# Fitting a nanobody to a GreA/GreB C-terminal domain protein

How does a binder grip a surface where aromatic rings, charged side chains and exposed backbone lie side by side? Covering nonpolar surface is generally favorable, but a polar group stripped of water needs a new partner. This is the problem posed by a loop-rich site on our target, a transcription elongation factor GreA/GreB C-terminal domain-containing protein from Pseudomonadota.

Target sequence: MSRAFVKEPDGDVPADEMDLPQSDHPNYVTPAGLAQLQARLDDLEAQKAALAAQGDALETHQALAHLNRDIRYVEGRLERAIPVDLAAQPRERVAFGAIVTVEDSAGKQSDFAIVGEDEADVDAGKVSYVSPLARALMEAEVGDSITWKRPAGDLALEVVAIRYPEES

Starting nanobody: QVQLQESGGGLVQAGGSLRLSCAASGFLIFFADMGWYRQAPGKEREFVAWIDDDDSINYADSVKGRFTISRDNAKNTVYLQMNSLKPEDTAVYYCARLSKKNGKKKTYWGQGTQVTVSS

Structure prediction before any mutation:
């Protein structure tokens, strides 16, 4: 294809969005969390390739900018990821990656998985390792009582079981 | 099993510098209070430097301005940068971890690394 005209080398980068904020905390990840970050990057790259195949419609420029921003974010998370070997974690006390069963004063039991920041999912019971609940649970043993500080008020919980994802 | 392994000690001339390392295993240092103590022959073990899990730092008066404690969470390692060393800094240096469980404190110690400062 001859380009008799405008000759910016085809290496021009579309106008990008500002970078997304990155956490200052260490990026500890479970094996599943690492896989999820990689899968997210793969998906974003596929979306970018598909968009490039559609040509240069006006709307494509904004979509590329968002994809490039998201790709840079996920690449940064992967580069700084600190994988934690859950098989090496202690079984008698709460550590990163643990699934902890707790019981409140009414006898209600709940499970919480302590995970990396990108893995948090309130509806699935996955709490970030930097959350107040995770900090309160860390290092606890079965039978220990801890206090979960919440906006709705402090909740006392007893640790009744500790397990890791690969044990069921 | 909590293990702390110090390294980086040695013989150095007065006014020189050393950097001690403490590699931790069995726990993530992000969640722990970590520090350095030292013991000269015939003396009690004395506090040198401490870094809390929120990165609050404290030094013994005798080392302020000369020593810097830091940590690298990715390497699970705590450091003690020692500058302007004096003969009175000669000691075995121990890495320490403080457990915060249930309001009870337990201190875990490394094996120690010798620092000798010649005049």
């Amino acid at each position: 294809m001859s380009r008799a005209f405008v000759k910016e080398p085809d290496g021009d980068v579309p106008a990008d969005e500002m970078d997304l904020p990155q956490s200052d905390h260490p990026n500890y990840v479970t094996p599943a969390g690492l896989a999820q970050l990689q899968a997210r990057l793969d998906d974003l790259e596929a979306q970018k390739a598909a968009l490039a195949a559609q040509g240069d419609a006006l709307e494509t420029h904004q979509a590329l900018a968002h994809l490039n921003r998201d790709i840079r974010y996920v690449e940064g998370r992967l580069e700084r990821a600190i994988p934690v070997d859950l098989a090496a974690q202690p079984r008698e006390r709460v550590a990163f990656g643990a699934i902890v069963t707790v019981e409140d004063s009414a006898g209600k039991q709940s499970d919480f998985a302590i995970v990396g920041e990108d893995e948090a999912d309130v509806d699935a019971g996955k709490v970030s390792y930097v959350s107040p609940l995770a900090r309160a649970l860390m290092e606890a043993e079965v039978g220990d009582s801890i206090t979960w500080k919440r906006p709705a008020g402090d909740l006392a919980l007893e640790v009744v079981a500790i397990r890791y994802p690969e044990e069921s | 099993q909590v293990q702390l392994q110090e390294s980086g000690g040695g013989l150095v001339q007065a006014g020189g510098s050393l950097r001690l390392s403490c590699a931790a295993s069995g726990f993530l240092i992000f969640f722990a209070d970590m520090g350095w103590y030292r013991q000269a022959p015939g003396k009690e073990r004395e506090f040198v430097a401490w870094i809390d899990d929120d990165d609050s730092i404290n030094y013994a008066d005798s080392v302020k301005g000369r020593f810097t404690i830091s940590r690298d969470n990715a390497k699970n390692t705590v450091y003690l940068q020692m500058n302007s060393l004096k003969p009175e800094d000669t000691a075995v240096y121990y890495c320490a971890r403080l457990s915060k469980k249930n309001g009870k404190k337990k201190t875990y110690w490394g094996q120690g690394t010798q620092v000798t400062v010649s005049s």

Residues are numbered sequentially along each chain, not by an antibody scheme. All structures and binding changes here come from a prediction model, not from measurement.

At the start, the binder's first recognition loop, CDR1, lays L28, F30 and F31 across target P26, Y28, Y129 and M138. Framework residues N73 and A74 rest on target P26 and I82. In CDR3, R97 forms a salt bridge with target E139, and N102 hydrogen-bonds to target D144. Mutations always belong to the binder, and each variant is compared with its parent sequence, the best design so far.

## Position 28 and the middle of CDR3

We begin with L28Y and N102G, replacing the leucine against target Y28 and the asparagine bonded to target D144. Modeling suggests that the binder loses affinity, so the parent sequence stays. No reliable bound arrangement emerges. The larger ring may fit poorly, but the mutations cannot be judged separately.

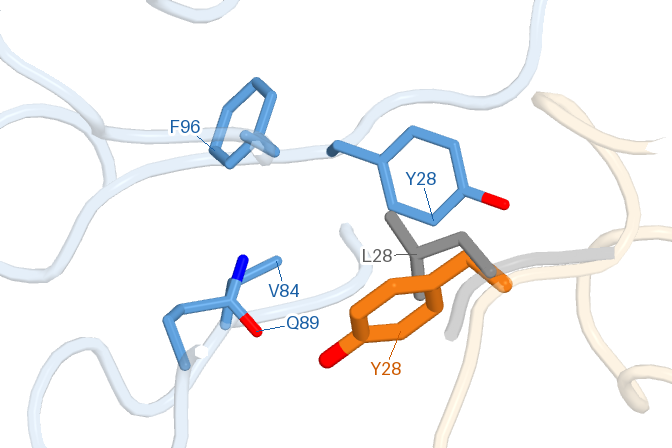
L28Y beside target Y28, V84 and F96, with the old side chain gray, the new one orange and target residues blue. Dashes in these pictures mark polar contacts in a single prediction; the text counts only contacts that most of the models share.

Consider L28Y paired instead with F27H, which changes a phenylalanine with no stable target contact along with the leucine touching target Y28. This pair is predicted to worsen binding greatly and is dropped. The model cannot place the binder with confidence. Suspicion falls on the tyrosine both variants share, though neither isolates it.

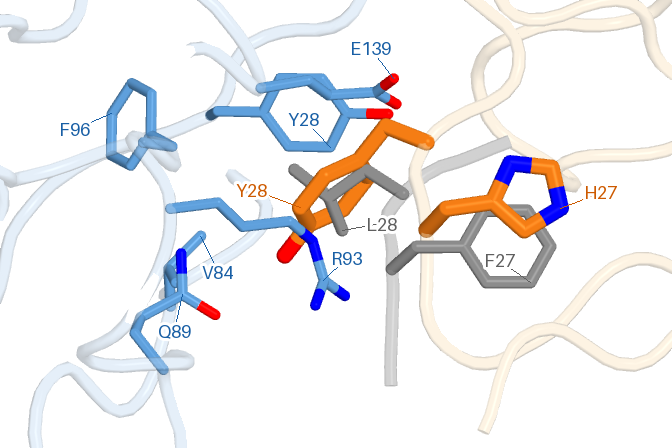
L28Y and F27H near target Y28, R93, F96 and E139.

S99Y and N102Y put rings into CDR3, where the serine has no lasting partner and the asparagine bonds to target D144. Predicted binding surpasses that of the parent sequence, and both mutations are kept. Binder Y99 lies against target E139, while Y102 hydrogen-bonds to the target's A136 backbone and covers its A140, D144 and I146. Binder K101 now reaches the backbone of target R135, and K104 forms salt bridges with target E141 and D144. The gain could come from either ring or from the newly engaged lysines.

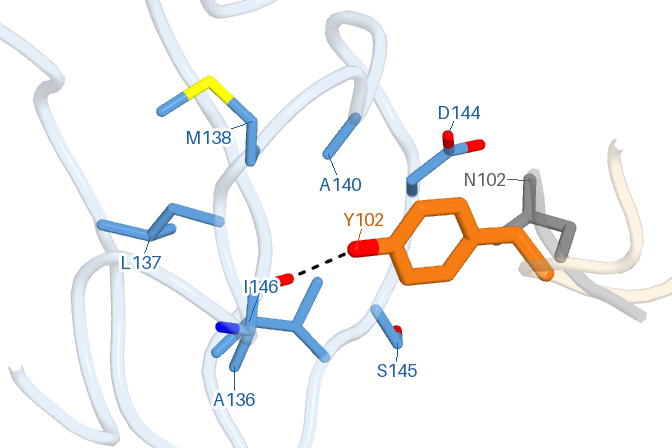
N102Y among target A136, A140, D144 and I146.

## The nonpolar face of CDR1 and the charges of CDR3

L28V shortens the side chain resting on target Y28. With valine introduced, computed affinity falls sharply, and leucine stays. No convincing complex is found. Valine is still hydrophobic but branches nearer the backbone, so this position probably depends on leucine's particular reach and shape.

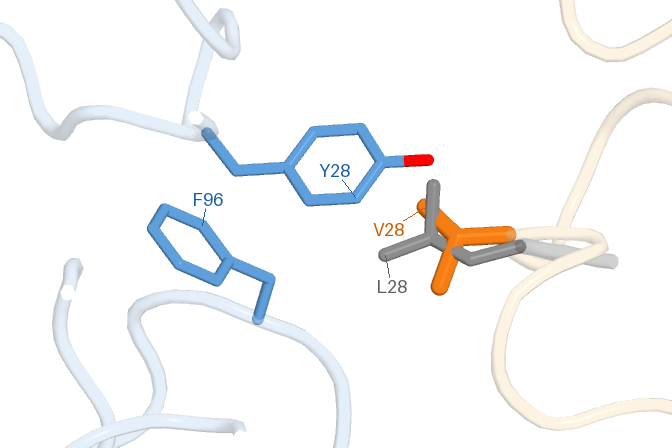
L28V beside target Y28 and F96.

F31I replaces the ring lying against target Y129 and M138. Modeling suggests a large loss of affinity, and the mutation is discarded. The binder's placement becomes uncertain. A branched aliphatic group may be a poor substitute for a flat ring against tyrosine and methionine.

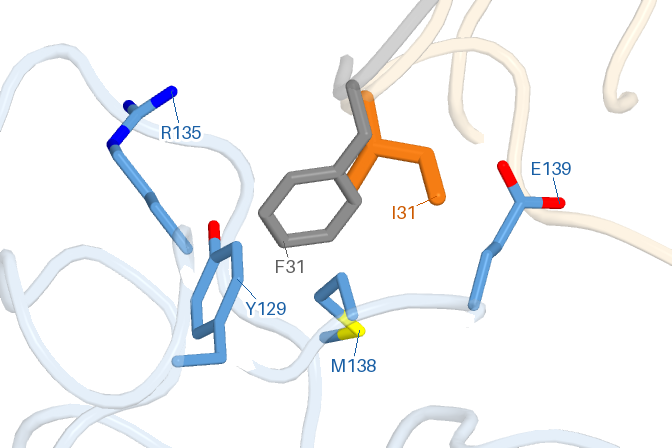
F31I near target Y129, R135 and M138.

Consider L28T with Y99K, which alters the contacts with target Y28 and E139, respectively. Binding is expected to worsen greatly, so neither is retained. There is no dependable structure to inspect. Lysine seems compatible with a glutamate, while threonine shares valine's shape and adds polarity, making position 28 the likelier cause.

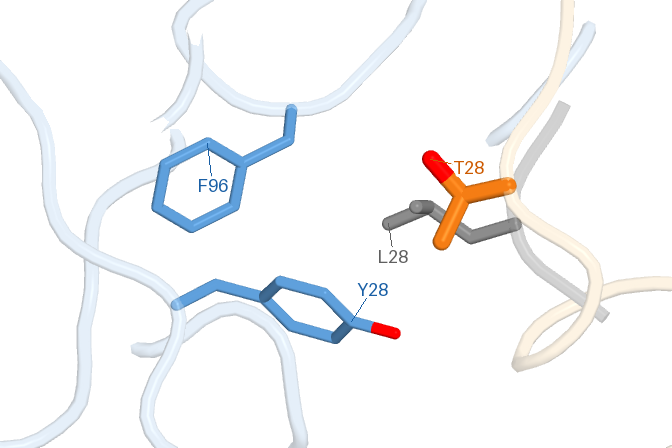
L28T beside target Y28 and F96.

L28R and K104R replace the leucine on target Y28 and the lysine paired with target E141 and D144. Modeled binding trails far behind that of the parent sequence, which stands. Again the binder has no well-defined position. K104R preserves charge, whereas L28R brings charge into a nonpolar contact and is plausibly more disruptive, although either could contribute.

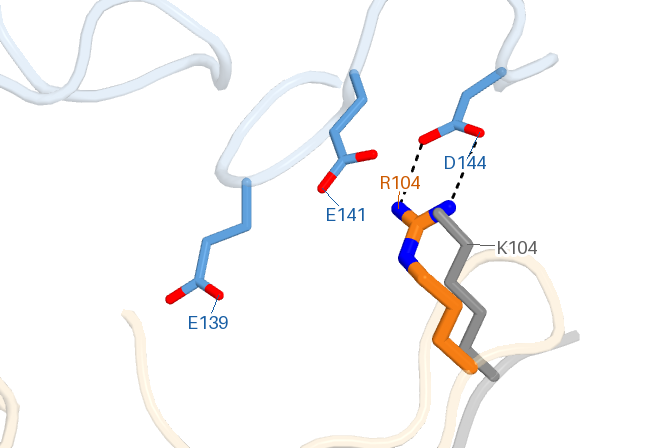
K104R near target E139, E141 and D144.

## Around target R93 and E139

G26W and F31Q change a glycine whose backbone hydrogen-bonds to target R93 and the ring against target Y129 and M138. With both introduced, predicted affinity holds about steady, and the parent sequence is unchanged. Binder W26 spreads over target P90, R93 and E139, while Q31 only grazes target R135. Binder F30 loses contact with target V130 and R135, and K104 loses its bridge to target E141. The tryptophan may offset these losses, so this does not show that glutamine alone is harmless.

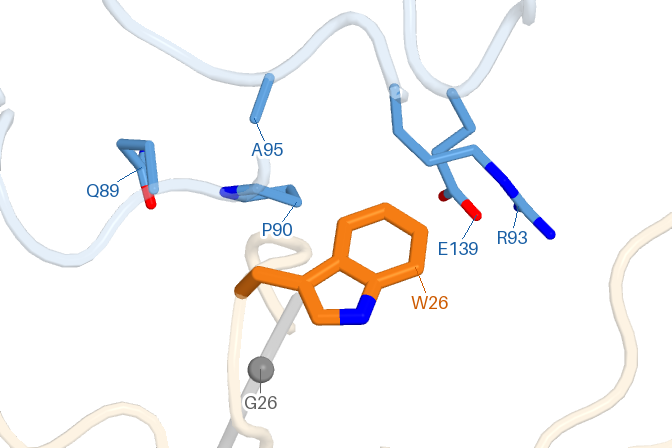
G26W among target P90, R93 and E139.

G26D and Y99R replace that same glycine and the tyrosine resting on target E139. Modeling suggests that the binder retains roughly its affinity, and the pair is not adopted. Binder D26 keeps the backbone bond to target R93. Binder R99 bonds to the target's E139 backbone and forms salt bridges with its E139 and E141. Such exposed charge pairs may barely repay the cost of displacing water.

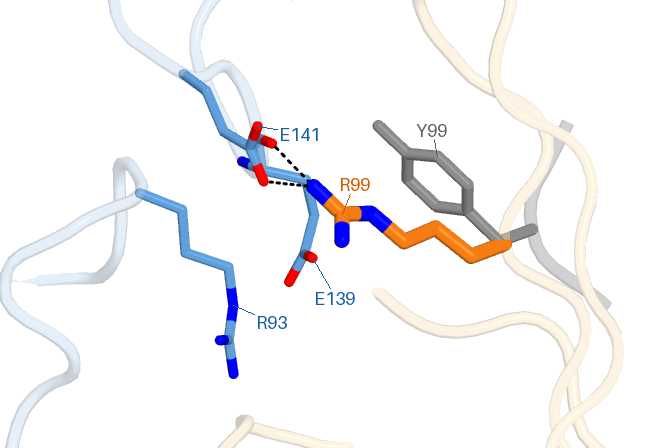
Y99R near target R93, E139 and E141.

## The target's helix backbone and the patch around H25

Consider K101D, which reverses the charge of a lysine bonded to the backbone of target R135 and M138. It is predicted to weaken binding severely, so lysine remains. The model settles on no trustworthy complex. Lysine can donate hydrogen bonds to carbonyls near a helix end, whereas aspartate cannot and is probably repelled by the nearby acids.

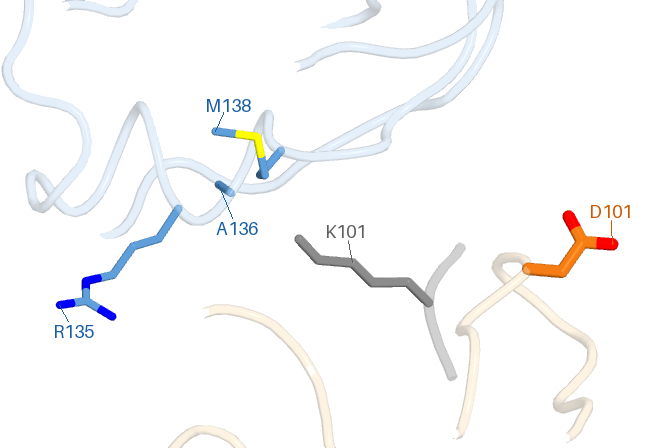
K101D, laid onto the parent sequence's pose, with target R135, A136 and M138.

F30L and K101S change both that lysine and the ring nestled among target H25, P26, Y129, V130 and R135. Computed binding falls well short of the parent sequence's, and both are set aside. The new contacts cannot be read reliably. Leucine offers less surface and serine less reach, so either could be responsible.

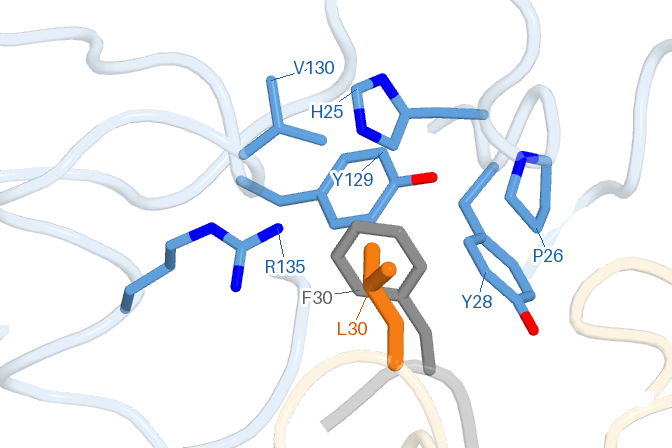
F30L among target H25, P26, Y129, V130 and R135.

I29V trims a residue with no consistent target contact, while F30Y adds a hydroxyl to that same nestled ring. With these introduced, predicted affinity rises, and both enter the parent sequence. Binder V29 remains unengaged, but Y30 hydrogen-bonds to target H25 and R135 while touching target P26, Y28 and Y129.

Elsewhere, binder Y99 gains contact with target R93 and a bond to the target's E139 backbone, and binder R97 comes near the like charge of target R93. Binder G26 and K101 lose their bonds to target R93 and R135, respectively. The hydroxyl is an appealing explanation for the gain, but an indirect effect of I29V remains possible.

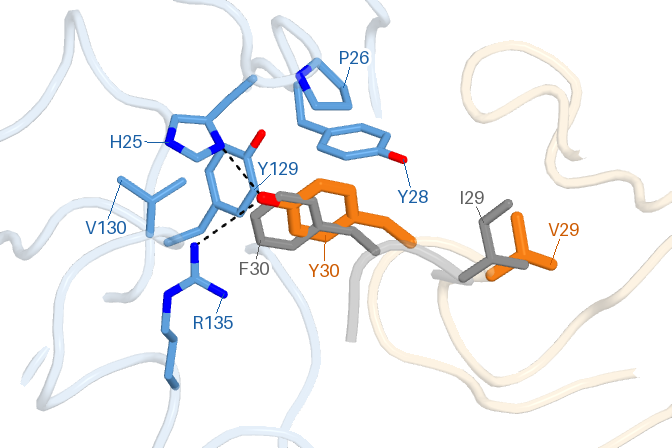
F30Y and I29V with target H25, P26, Y28, Y129 and R135.

## CDR3 along target A136 to D144, and the CDR1 rings

Y102G removes a tyrosine that bonds to the backbone of target A136 and M138 and lies over target E139, A140, D144 and I146. Modeling suggests that the binder gains affinity, and glycine is carried forward. Binder G102 scarcely meets target D144, but K101 gains a bond to the target's A136 backbone and contact with its A140, and binder K104 settles against target E141. Glycine may give the loop room or flexibility to seat its lysines. This also points toward L28Y as the trouble in the earlier pairing with N102G, although the surrounding sequence differs.

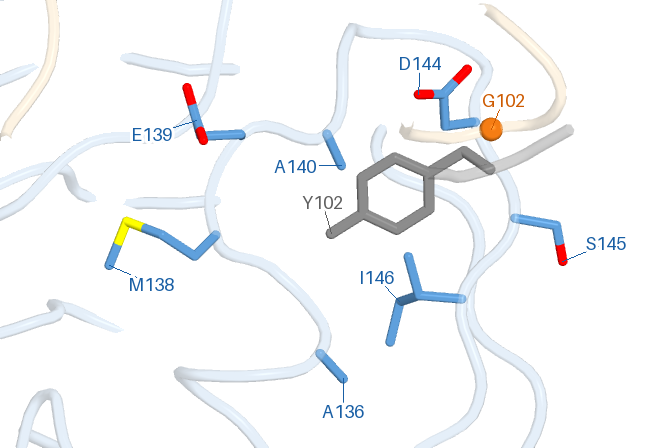
Y102G near target A136, M138, A140, D144 and I146.

Consider F31I with K101M, replacing the ring on target Y129 and M138 and the lysine that bonds to the target's A136 and M138 backbone and touches its A140. Binding is expected to worsen greatly, and the parent sequence stays. Binder I31 touches target R135 and M138 but misses Y129. Binder M101 rests on target E139 and A140 without the backbone bonds, and K104 no longer presses against target E141. Both mutations plausibly hurt: F31I was damaging alone, and methionine lacks lysine's hydrogen-bonding tip.

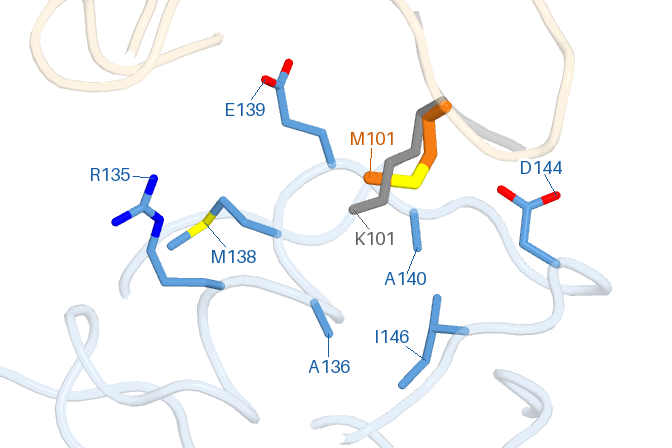
K101M beside target A136, M138, E139 and A140.

Y30I and Y99D replace two tyrosines. The first bonds to target H25 and contacts target P26, Y28 and Y129, while the second leans on target R93 and bonds to the target's E139 backbone. Predicted binding lags far behind that of the parent sequence, so neither mutation is kept. No credible binding geometry results. Losing the ring at 30 and placing an acid near target E139 are both possible causes.

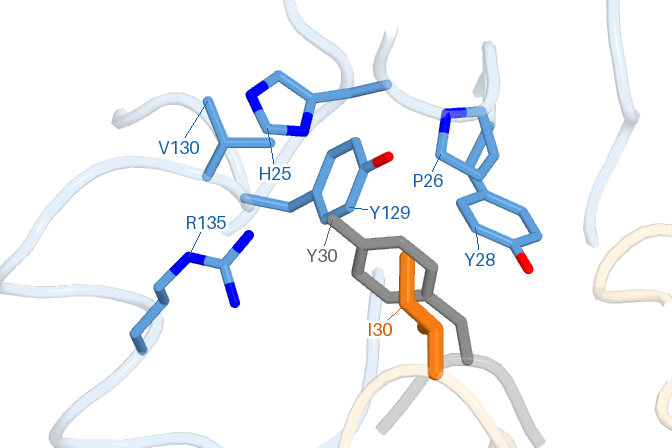
Y30I among target H25, P26, Y28 and Y129.

## The whole interface

The best design carries I29V, F30Y, S99Y and N102G, and its predicted binding is far better than the starting nanobody's, with a confidently modeled interface.

Final sequence: QVQLQESGGGLVQAGGSLRLSCAASGFLVYFADMGWYRQAPGKEREFVAWIDDDDSINYADSVKGRFTISRDNAKNTVYLQMNSLKPEDTAVYYCARLYKKGGKKKTYWGQGTQVTVSS

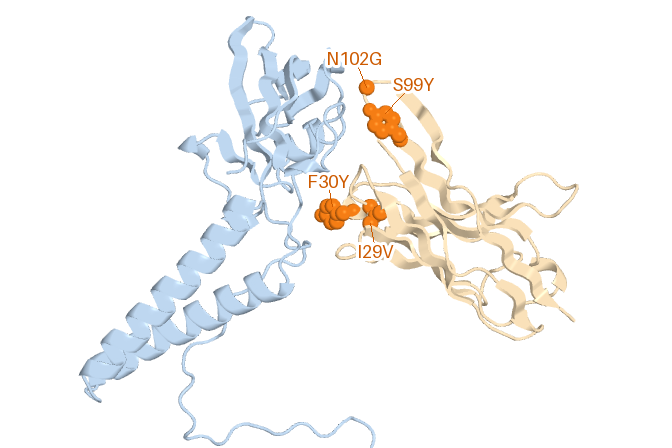
The final complex, with the target pale blue, the binder pale orange and side chains that differ from the start as orange spheres.

In CDR1, the predictions favor closely fitted shapes: leucine at 28 against target Y28, tyrosine at 30 to cover target P26 and Y129 while bonding to target H25, and phenylalanine at 31 against target Y129 and M138.

In CDR3, they favor positive charges and hydrogen-bond donors: R97 for target E139, K101 for the backbone of target A136 and M138, and K104 for target E141 and D144. Tyrosine suits position 99, where arginine also appears tolerable, and glycine is preferred to tyrosine at 102.

They argue against shortening binder L28, putting isoleucine at 31 or making 101 acidic. Less directly, paired mutations caution against bulky or polar groups at 28, aliphatic groups at 30 and neutral ones at 101. Extra contact alone does not ensure better predicted binding, and a small residue may serve best when it lets its neighbors reach the target.